The target is the cyanophage baseplate Pam3 plug gp18 domain-containing protein from Formicincola oecophyllae.

Target sequence: MITIYFEPSQYTAPPFQFSCALAEDNMTVSITWNAAAGRWYFRLQDGSFETLLYRPLIASPVDYDFNLVAGLSASSIVFREATQMFEITP

Starting nanobody: QVQLQESGGGLVQAGGSLRLSCAVSGSTLRILGADWYRQAPGKQRELVASLYFRGRTNYADSVKGRFTITRDNAKNTVYLQMNSLKPEDTAVYYCHALLKDRYYDDDYGHYWGQGTQVTVSS

Folding the sequences together gives this model.
Amino acid sequence: MITIYFEPSQYTAPPFQFSCALAEDNMTVSITWNAAAGRWYFRLQDGSFETLLYRPLIASPVDYDFNLVAGLSASSIVFREATQMFEITP
Amino acid sequence: QVQLQESGGGLVQAGGSLRLSCAVSGSTLRILGADWYRQAPGKQRELVASLYFRGRTNYADSVKGRFTITRDNAKNTVYLQMNSLKPEDTAVYYCHALLKDRYYDDDYGHYWGQGTQVTVSS
Repeated sequence: MITIYFEPSQYTAPPFQFSCALAEDNMTVSITWNAAAGRWYFRLQDGSFETLLYRPLIASPVDYDFNLVAGLSASSIVFREATQMFEITP
Repeated sequence: QVQLQESGGGLVQAGGSLRLSCAVSGSTLRILGADWYRQAPGKQRELVASLYFRGRTNYADSVKGRFTITRDNAKNTVYLQMNSLKPEDTAVYYCHALLKDRYYDDDYGHYWGQGTQVTVSS
């Protein structure tokens, strides 16, 4: 499991971005503020920078994993509310 | 309106084969990923096979080597080839797909079919 800090209230300047290797491809994650929706959005791009998913950043509570890439990848990406960290299981 | 339509189920003797189809209709959405689930009476629904982005597959241990998930992008259809069927494969089989619009980044969703019955007699 790989962990990456994101704290939307203190340390982020849009866009916040990182790379990660998922089972299917090397991916780029971008977290951007969506002004129309008034919330942070999660963008996943493949190795050719094609957007595969663009969805609200949904945080997971301590006892439940909301997998941001469910149905797309055998890997998982969870944003943990309590720690403000992305948890990546390749 | 987007619909998933399963077909190809039925009654077959043990050792036989069936090919299930799951066709996407009513949409220009493309398949990003797909799964087959099954549910036997009195049991929890279980994942049988998954097809992920770039064609990676995964199978439940109980079906490895006997079942194959594939897709035909031109027909916007996912298949489950089931070989060497056993009575314990008897269940309702459900298709699930992650579909995304080619042009609009935020137009995507998870869709389920209504299921198709597979019955394997001994």

Every structure and change in binding described here is computed, not measured.

Step 1 makes R54K and D105S in the binder. R54 forms salt bridges with target D25 and D46, while D105 pairs with target R43 and rests on T51 and Y54. The predicted effect on binding is a reduction, so the starting nanobody remains the working design. K54 reaches only D25, and S105 makes no lasting contact, though binder D106 picks up target Y54. The lost salt bridges are the likely cost.

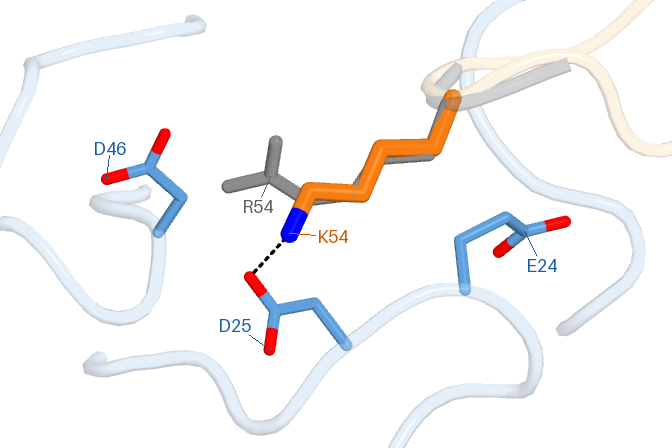
R54K near target E24, D25 and D46, with the old side chain gray, the new one orange and target residues blue. Each close-up shows one of several predicted models, with close polar atoms joined by dashes; the text counts only contacts that most of the models share.

Step 2 tries Y52Q, R56E and K100R. Y52 lies against target E24 and L72 through A74, R56 against A23 and E24, and K100 against L52. Modelled recognition is far poorer than in the working design, and no reliable pose emerges. Losing the ring, or placing an acid beside target E24, could be responsible.

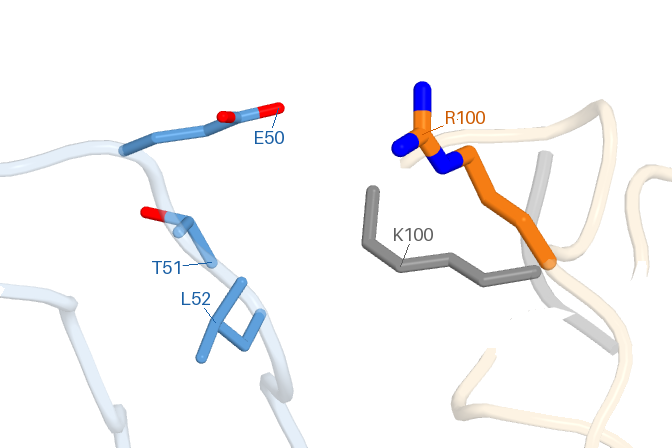
K100R overlaid on the working design's pose, near target E50, T51 and L52.

Step 3 combines G33E, Y52S and L98P. G33 grazes target G71, Y52 covers the neighbouring loop residues, and L98 sits on target G71 and L72. I read the prediction as a large loss for binding. The variant cannot be placed with confidence. All three mutations alter the surface facing one loop, and any could spoil the fit.

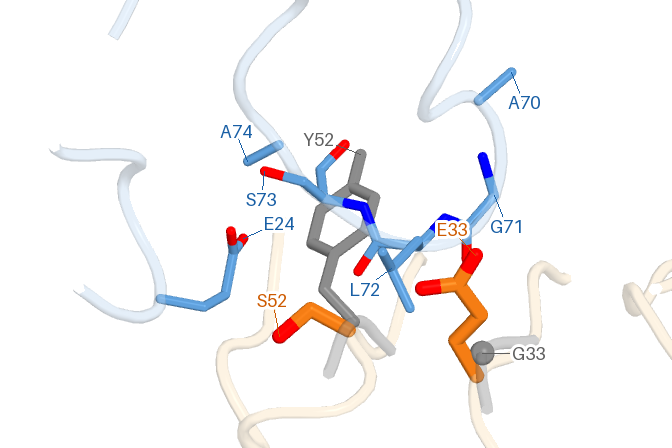
Y52S and G33E overlaid on the working design's pose, near target E24 and A70 through A74.

Step 4 pairs F53S with R54Y. F53 nestles among target E24, M27, D46, L52 and L72, sharing a backbone hydrogen bond with L72, and R54 bridges to target D25 and D46. The computed effect on binding is a steep reduction, with no dependable pose. Serine probably cannot fill the ring's space, but the positive charge disappears too.

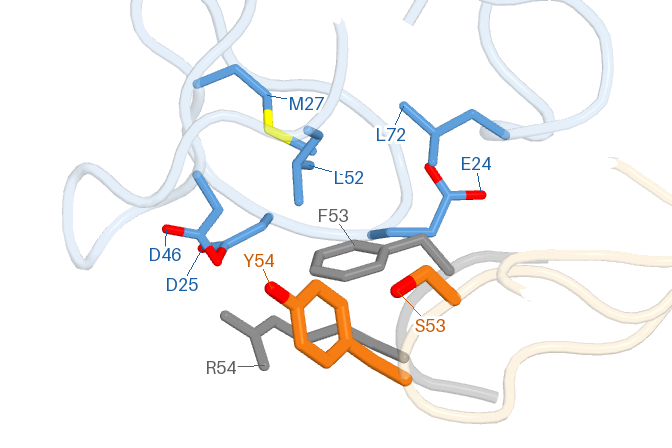
F53S and R54Y overlaid on the working design's pose, near target D25, M27, D46 and L72.

Step 5 makes Y52T, L98N and D105N. Y52 and L98 share target L72, and D105 pairs with target R43. Predicted recognition falls far below that of the working design, and the placement is uncertain. Reduced nonpolar cover and the missing charge are both plausible causes.

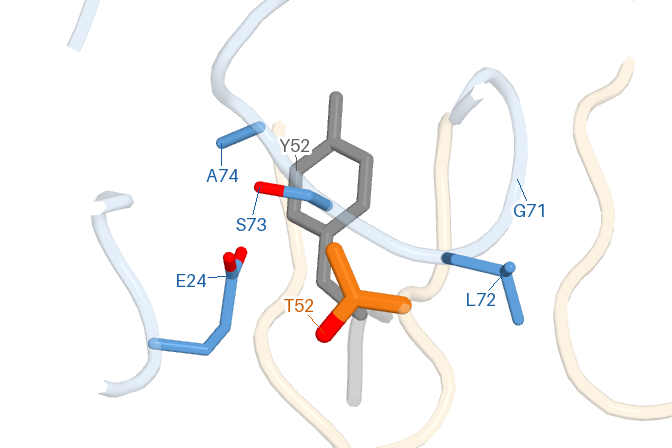
Y52T near target E24 and G71 through A74.

Step 6 tries Y52S with H110L. Y52 spans target E24 and L72 through A74, whereas H110 only brushes target A70 and G71. To my eye, this is a large predicted loss for binding. No trustworthy pose results. I suspect the tyrosine, given its broader contact, although it is not tested alone.

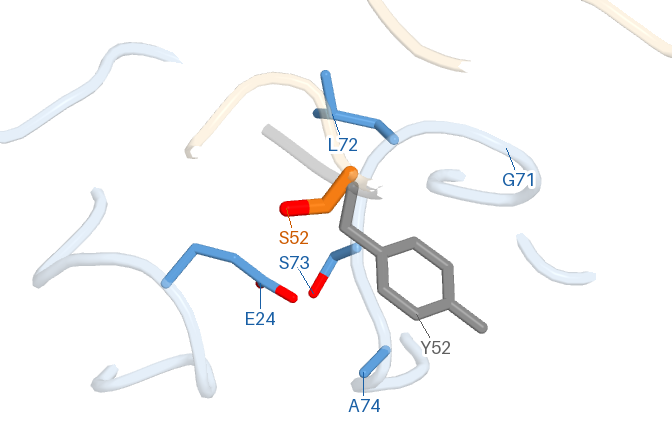
Y52S overlaid on the working design's pose, near target E24 and G71 through A74.

Step 7 combines Y52W, D105N and Y108T. Y52 rests on the target's L72 loop, D105 pairs with target R43, and Y108 lies on target L53 and R55, hydrogen bonding to the latter. The expected effect on binding is a large reduction. The new contacts are unresolved; excess bulk at 52 or lost CDR3 interactions could explain the result.

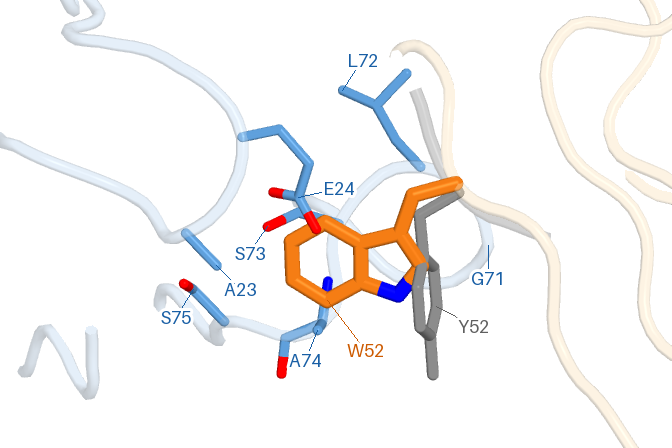
Y52W overlaid on the working design's pose, near target A23, E24 and G71 through S75.

Step 8 makes Y52W, L98I and Y108F. Y52 and L98 meet target L72, and Y108 meets target L53 and R55. Computed recognition is much poorer than in the working design, with no convincing pose. Each mutation stays within its chemical family, which suggests that exact shape or a tyrosine hydroxyl matters here.

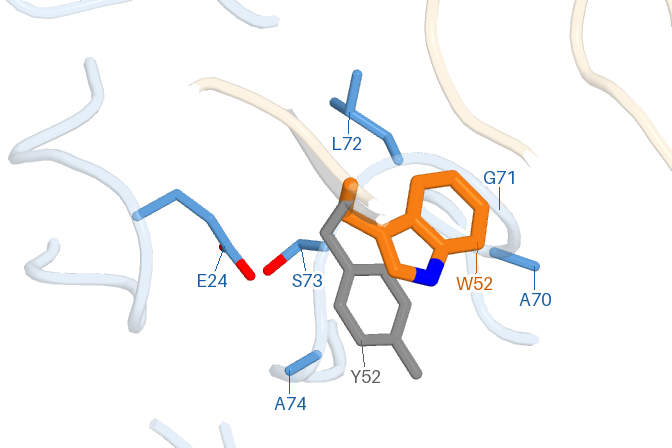
Y52W overlaid on the working design's pose, near target E24 and A70 through A74.

Step 9 tries R30K, L98Y and D105G. R30 and D105 form salt bridges with target E50 and R43 respectively, and L98 touches target G71 and L72. I take this as a heavy loss for predicted binding. The binder finds no reliable position. Tyrosine may crowd the target loop, while glycine removes a charge and may loosen CDR3.

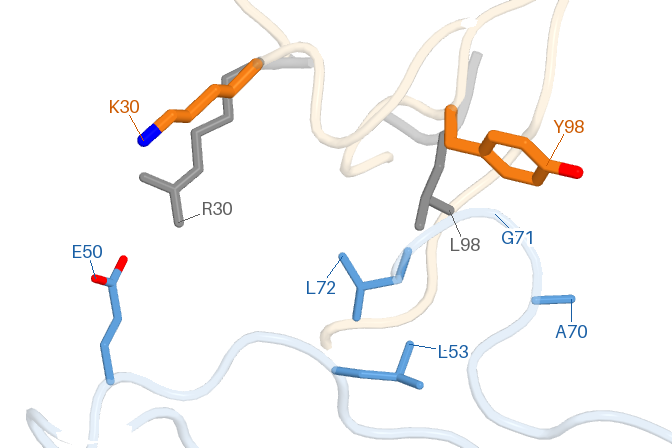
L98Y and R30K near target E50, L53, G71 and L72.

Step 10 pairs D35S with D106E. D35 has no stable contact, and D106 just reaches target Y54. The predicted effect on binding is an improvement, and this becomes the working design. E106 now lies against target Y54, plausibly thanks to its extra methylene. S35 stays out of contact, so the interface does not explain any share it has.

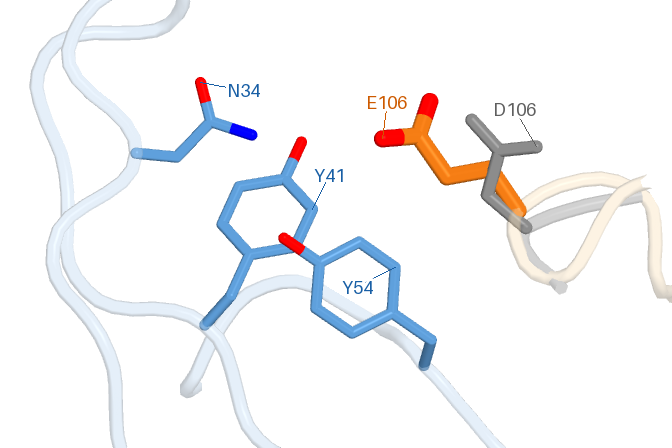
D106E near target N34, Y41 and Y54.

Step 11 makes L32N, L98N and Y108L. Both leucines touch target L72, L98 also touches G71, and Y108 engages target L53 and R55. Modelled recognition improves over the working design, and all three mutations carry forward. Both asparagines keep L72, and N32 adds a hydrogen bond to the backbone of target L52. Binder E106 gains one to target Y41, and F53 trades target M27 and D46 for L44 and S73. L108 disengages, and K100 leaves target L52. The new hydrogen bonds may outweigh these losses, but no single mutation can be credited.

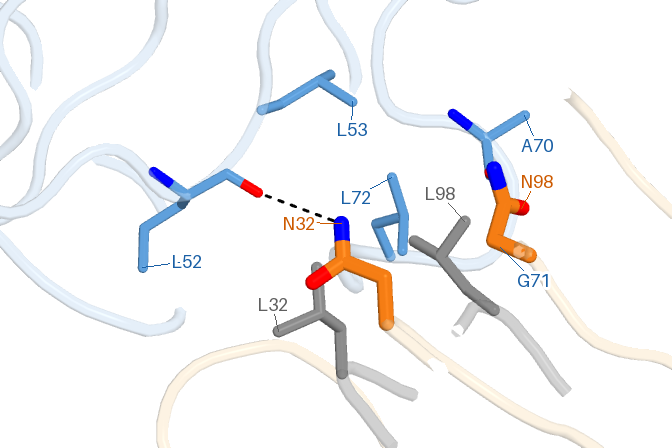
L32N and L98N near target L52, L53, G71 and L72.

Step 12 tries R54Y with D101S. R54 now leans on target E24 and forms a salt bridge with D25; D101 has no regular partner on the target. As I see it, the prediction is a large loss for binding. There is no credible pose. The lost salt bridge may matter, or D101 may help shape CDR3.

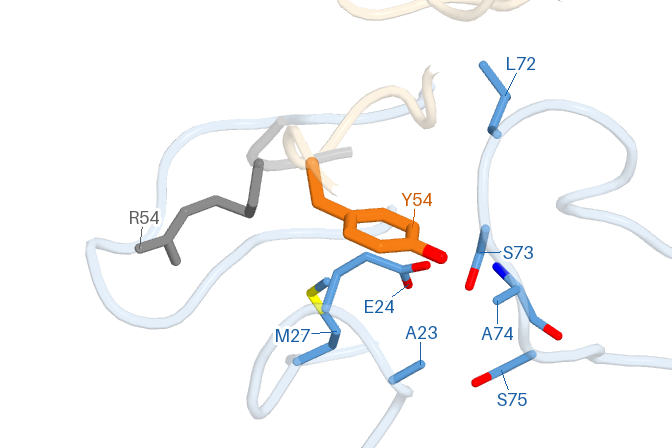
R54Y overlaid on the working design's pose, near target A23, E24, M27 and L72.

Step 13 combines R54Y, R56S and Y104D. R54 pairs with target D25, R56 lies on target A23 and E24 and hydrogen bonds to the A23 backbone, and Y104 makes no lasting contact. The computed effect on binding is a sharp reduction. The pose shifts: binder Y54 touches target E24 and D25 and hydrogen bonds to D46, but S56 only skims E24. Losing the arginine's hold may let the binder slip.

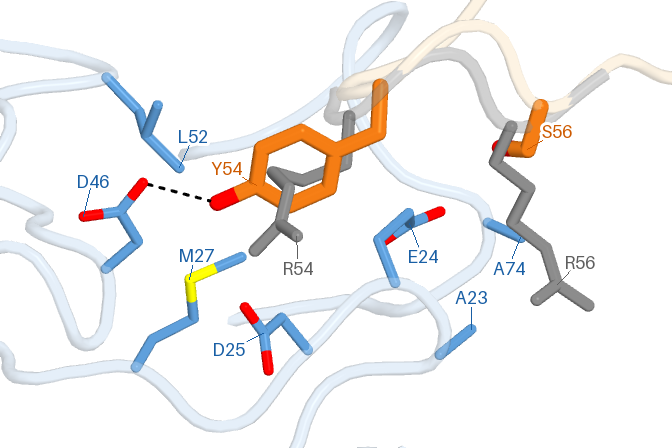
R54Y and R56S near target A23, E24, D25 and D46.

Step 14 makes R54Y, R56S and D101S. The two arginines cover target A23 through D25, while D101 has no stable contact. Predicted recognition is far poorer than in the working design, and the pose is undetermined. Stripping both positive charges from opposite this acidic patch is one possible cause.

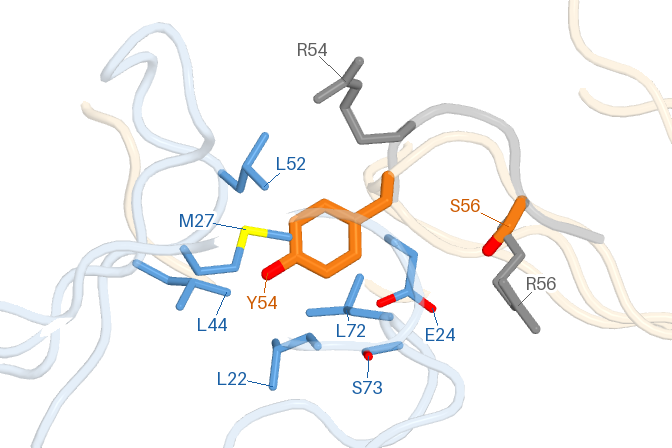
R54Y and R56S overlaid on the working design's pose, near target E24, M27, L52 and L72.

Step 15 tries R54Y, G55D and Y104D. R54 contacts target E24 and D25; neither G55 nor Y104 has a lasting contact. I read this as a gain for predicted binding, and it becomes the working design. Binder Y54 lies across target E24, D25 and L52 and hydrogen bonds to D25 and D46, although H110 loses a hydrogen bond to the target A70 backbone. Neither new aspartate engages the target. Relative to step 13, only the retained R56 and the added G55D differ, so one or both probably help seat the tyrosine.

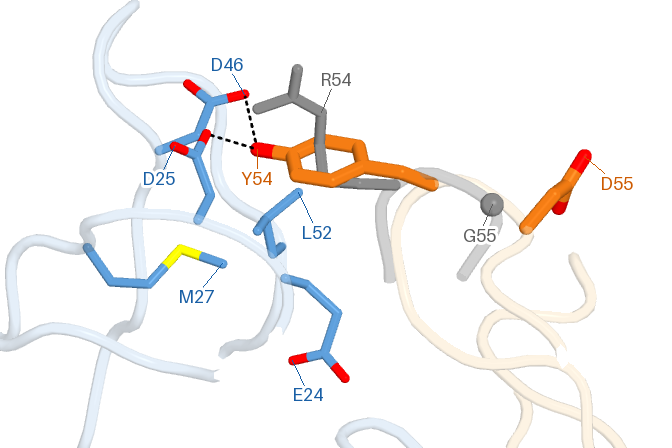
R54Y and G55D near target E24, D25, D46 and L52.

Step 16 pairs F53L with Y54N in the binder. F53 fits among target E24, L44, L52, L72 and S73, and binder Y54 has the contacts just described. The expected effect on binding is a large reduction. L53 keeps the backbone bond to target L72 but loses L44 and S73, and N54 retains only a hydrogen bond to target D25. Binder E106 comes off target Y54, while K100 gains a hydrogen bond to the target T51 backbone. The smaller side chains probably leave the site underfilled.

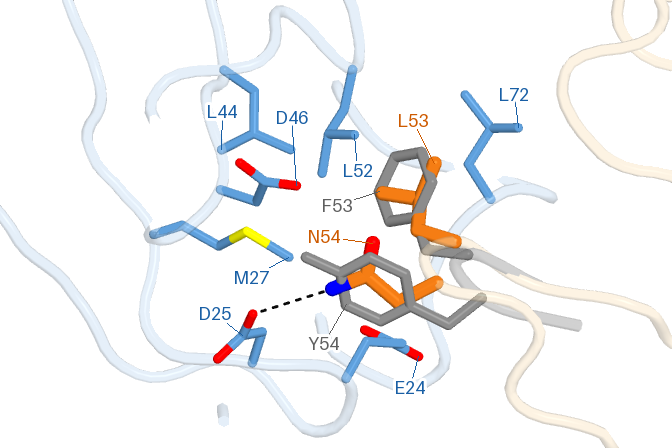
F53L and Y54N near target D25, L44, D46, L52 and L72.

The best design is that of step 15, carrying L32N, D35S, R54Y, G55D, L98N, Y104D, D106E and Y108L. It is predicted to bind far better than the start, with a confidently modelled interface.

Final sequence: QVQLQESGGGLVQAGGSLRLSCAVSGSTLRINGASWYRQAPGKQRELVASLYFYDRTNYADSVKGRFTITRDNAKNTVYLQMNSLKPEDTAVYYCHANLKDRYDDEDLGHYWGQGTQVTVSS

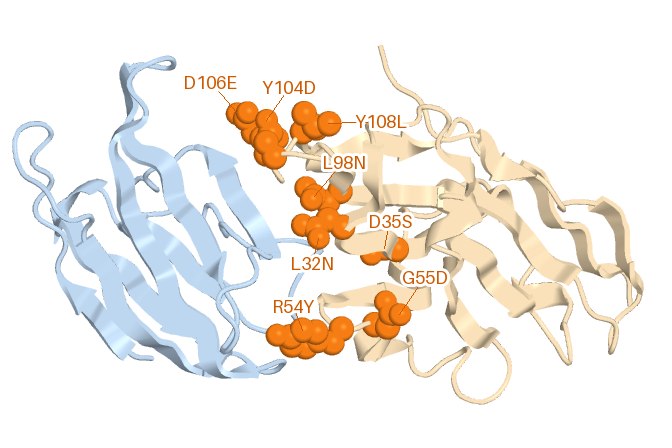
The final complex, with the target pale blue, the binder pale orange and side chains that differ from the start as orange spheres.

The predictions favor a binder with an aromatic core in CDR2. Y52 covers target G71 through A74, F53 sits among target L44, L52 and L72, and binder Y54 offers both a ring and hydrogen bonds to the target's acidic patch at D25 and D46. Beside them, R56 holds target A23 and E24. Tyrosine at 54 is favored only in the variant that adds D55 and keeps both R56 and D101.

Around this core, the favored side chains are polar: N32 reaching the target L52 backbone, N98 against target L72, D105 on target T51, and E106 reaching target Y41 and Y54. Binder D107 rests on target L53 and R55 and pairs backbone to backbone with target Y54.

The predictions argue against replacing binder Y52, even with a larger ring, shrinking F53, or removing the charge of R56 or D105. Every variant doing so fares worse, though each carries other mutations too. Context also matters: L98N and R54Y each appear in large predicted losses and in the best design, so neither can be judged apart from its companions.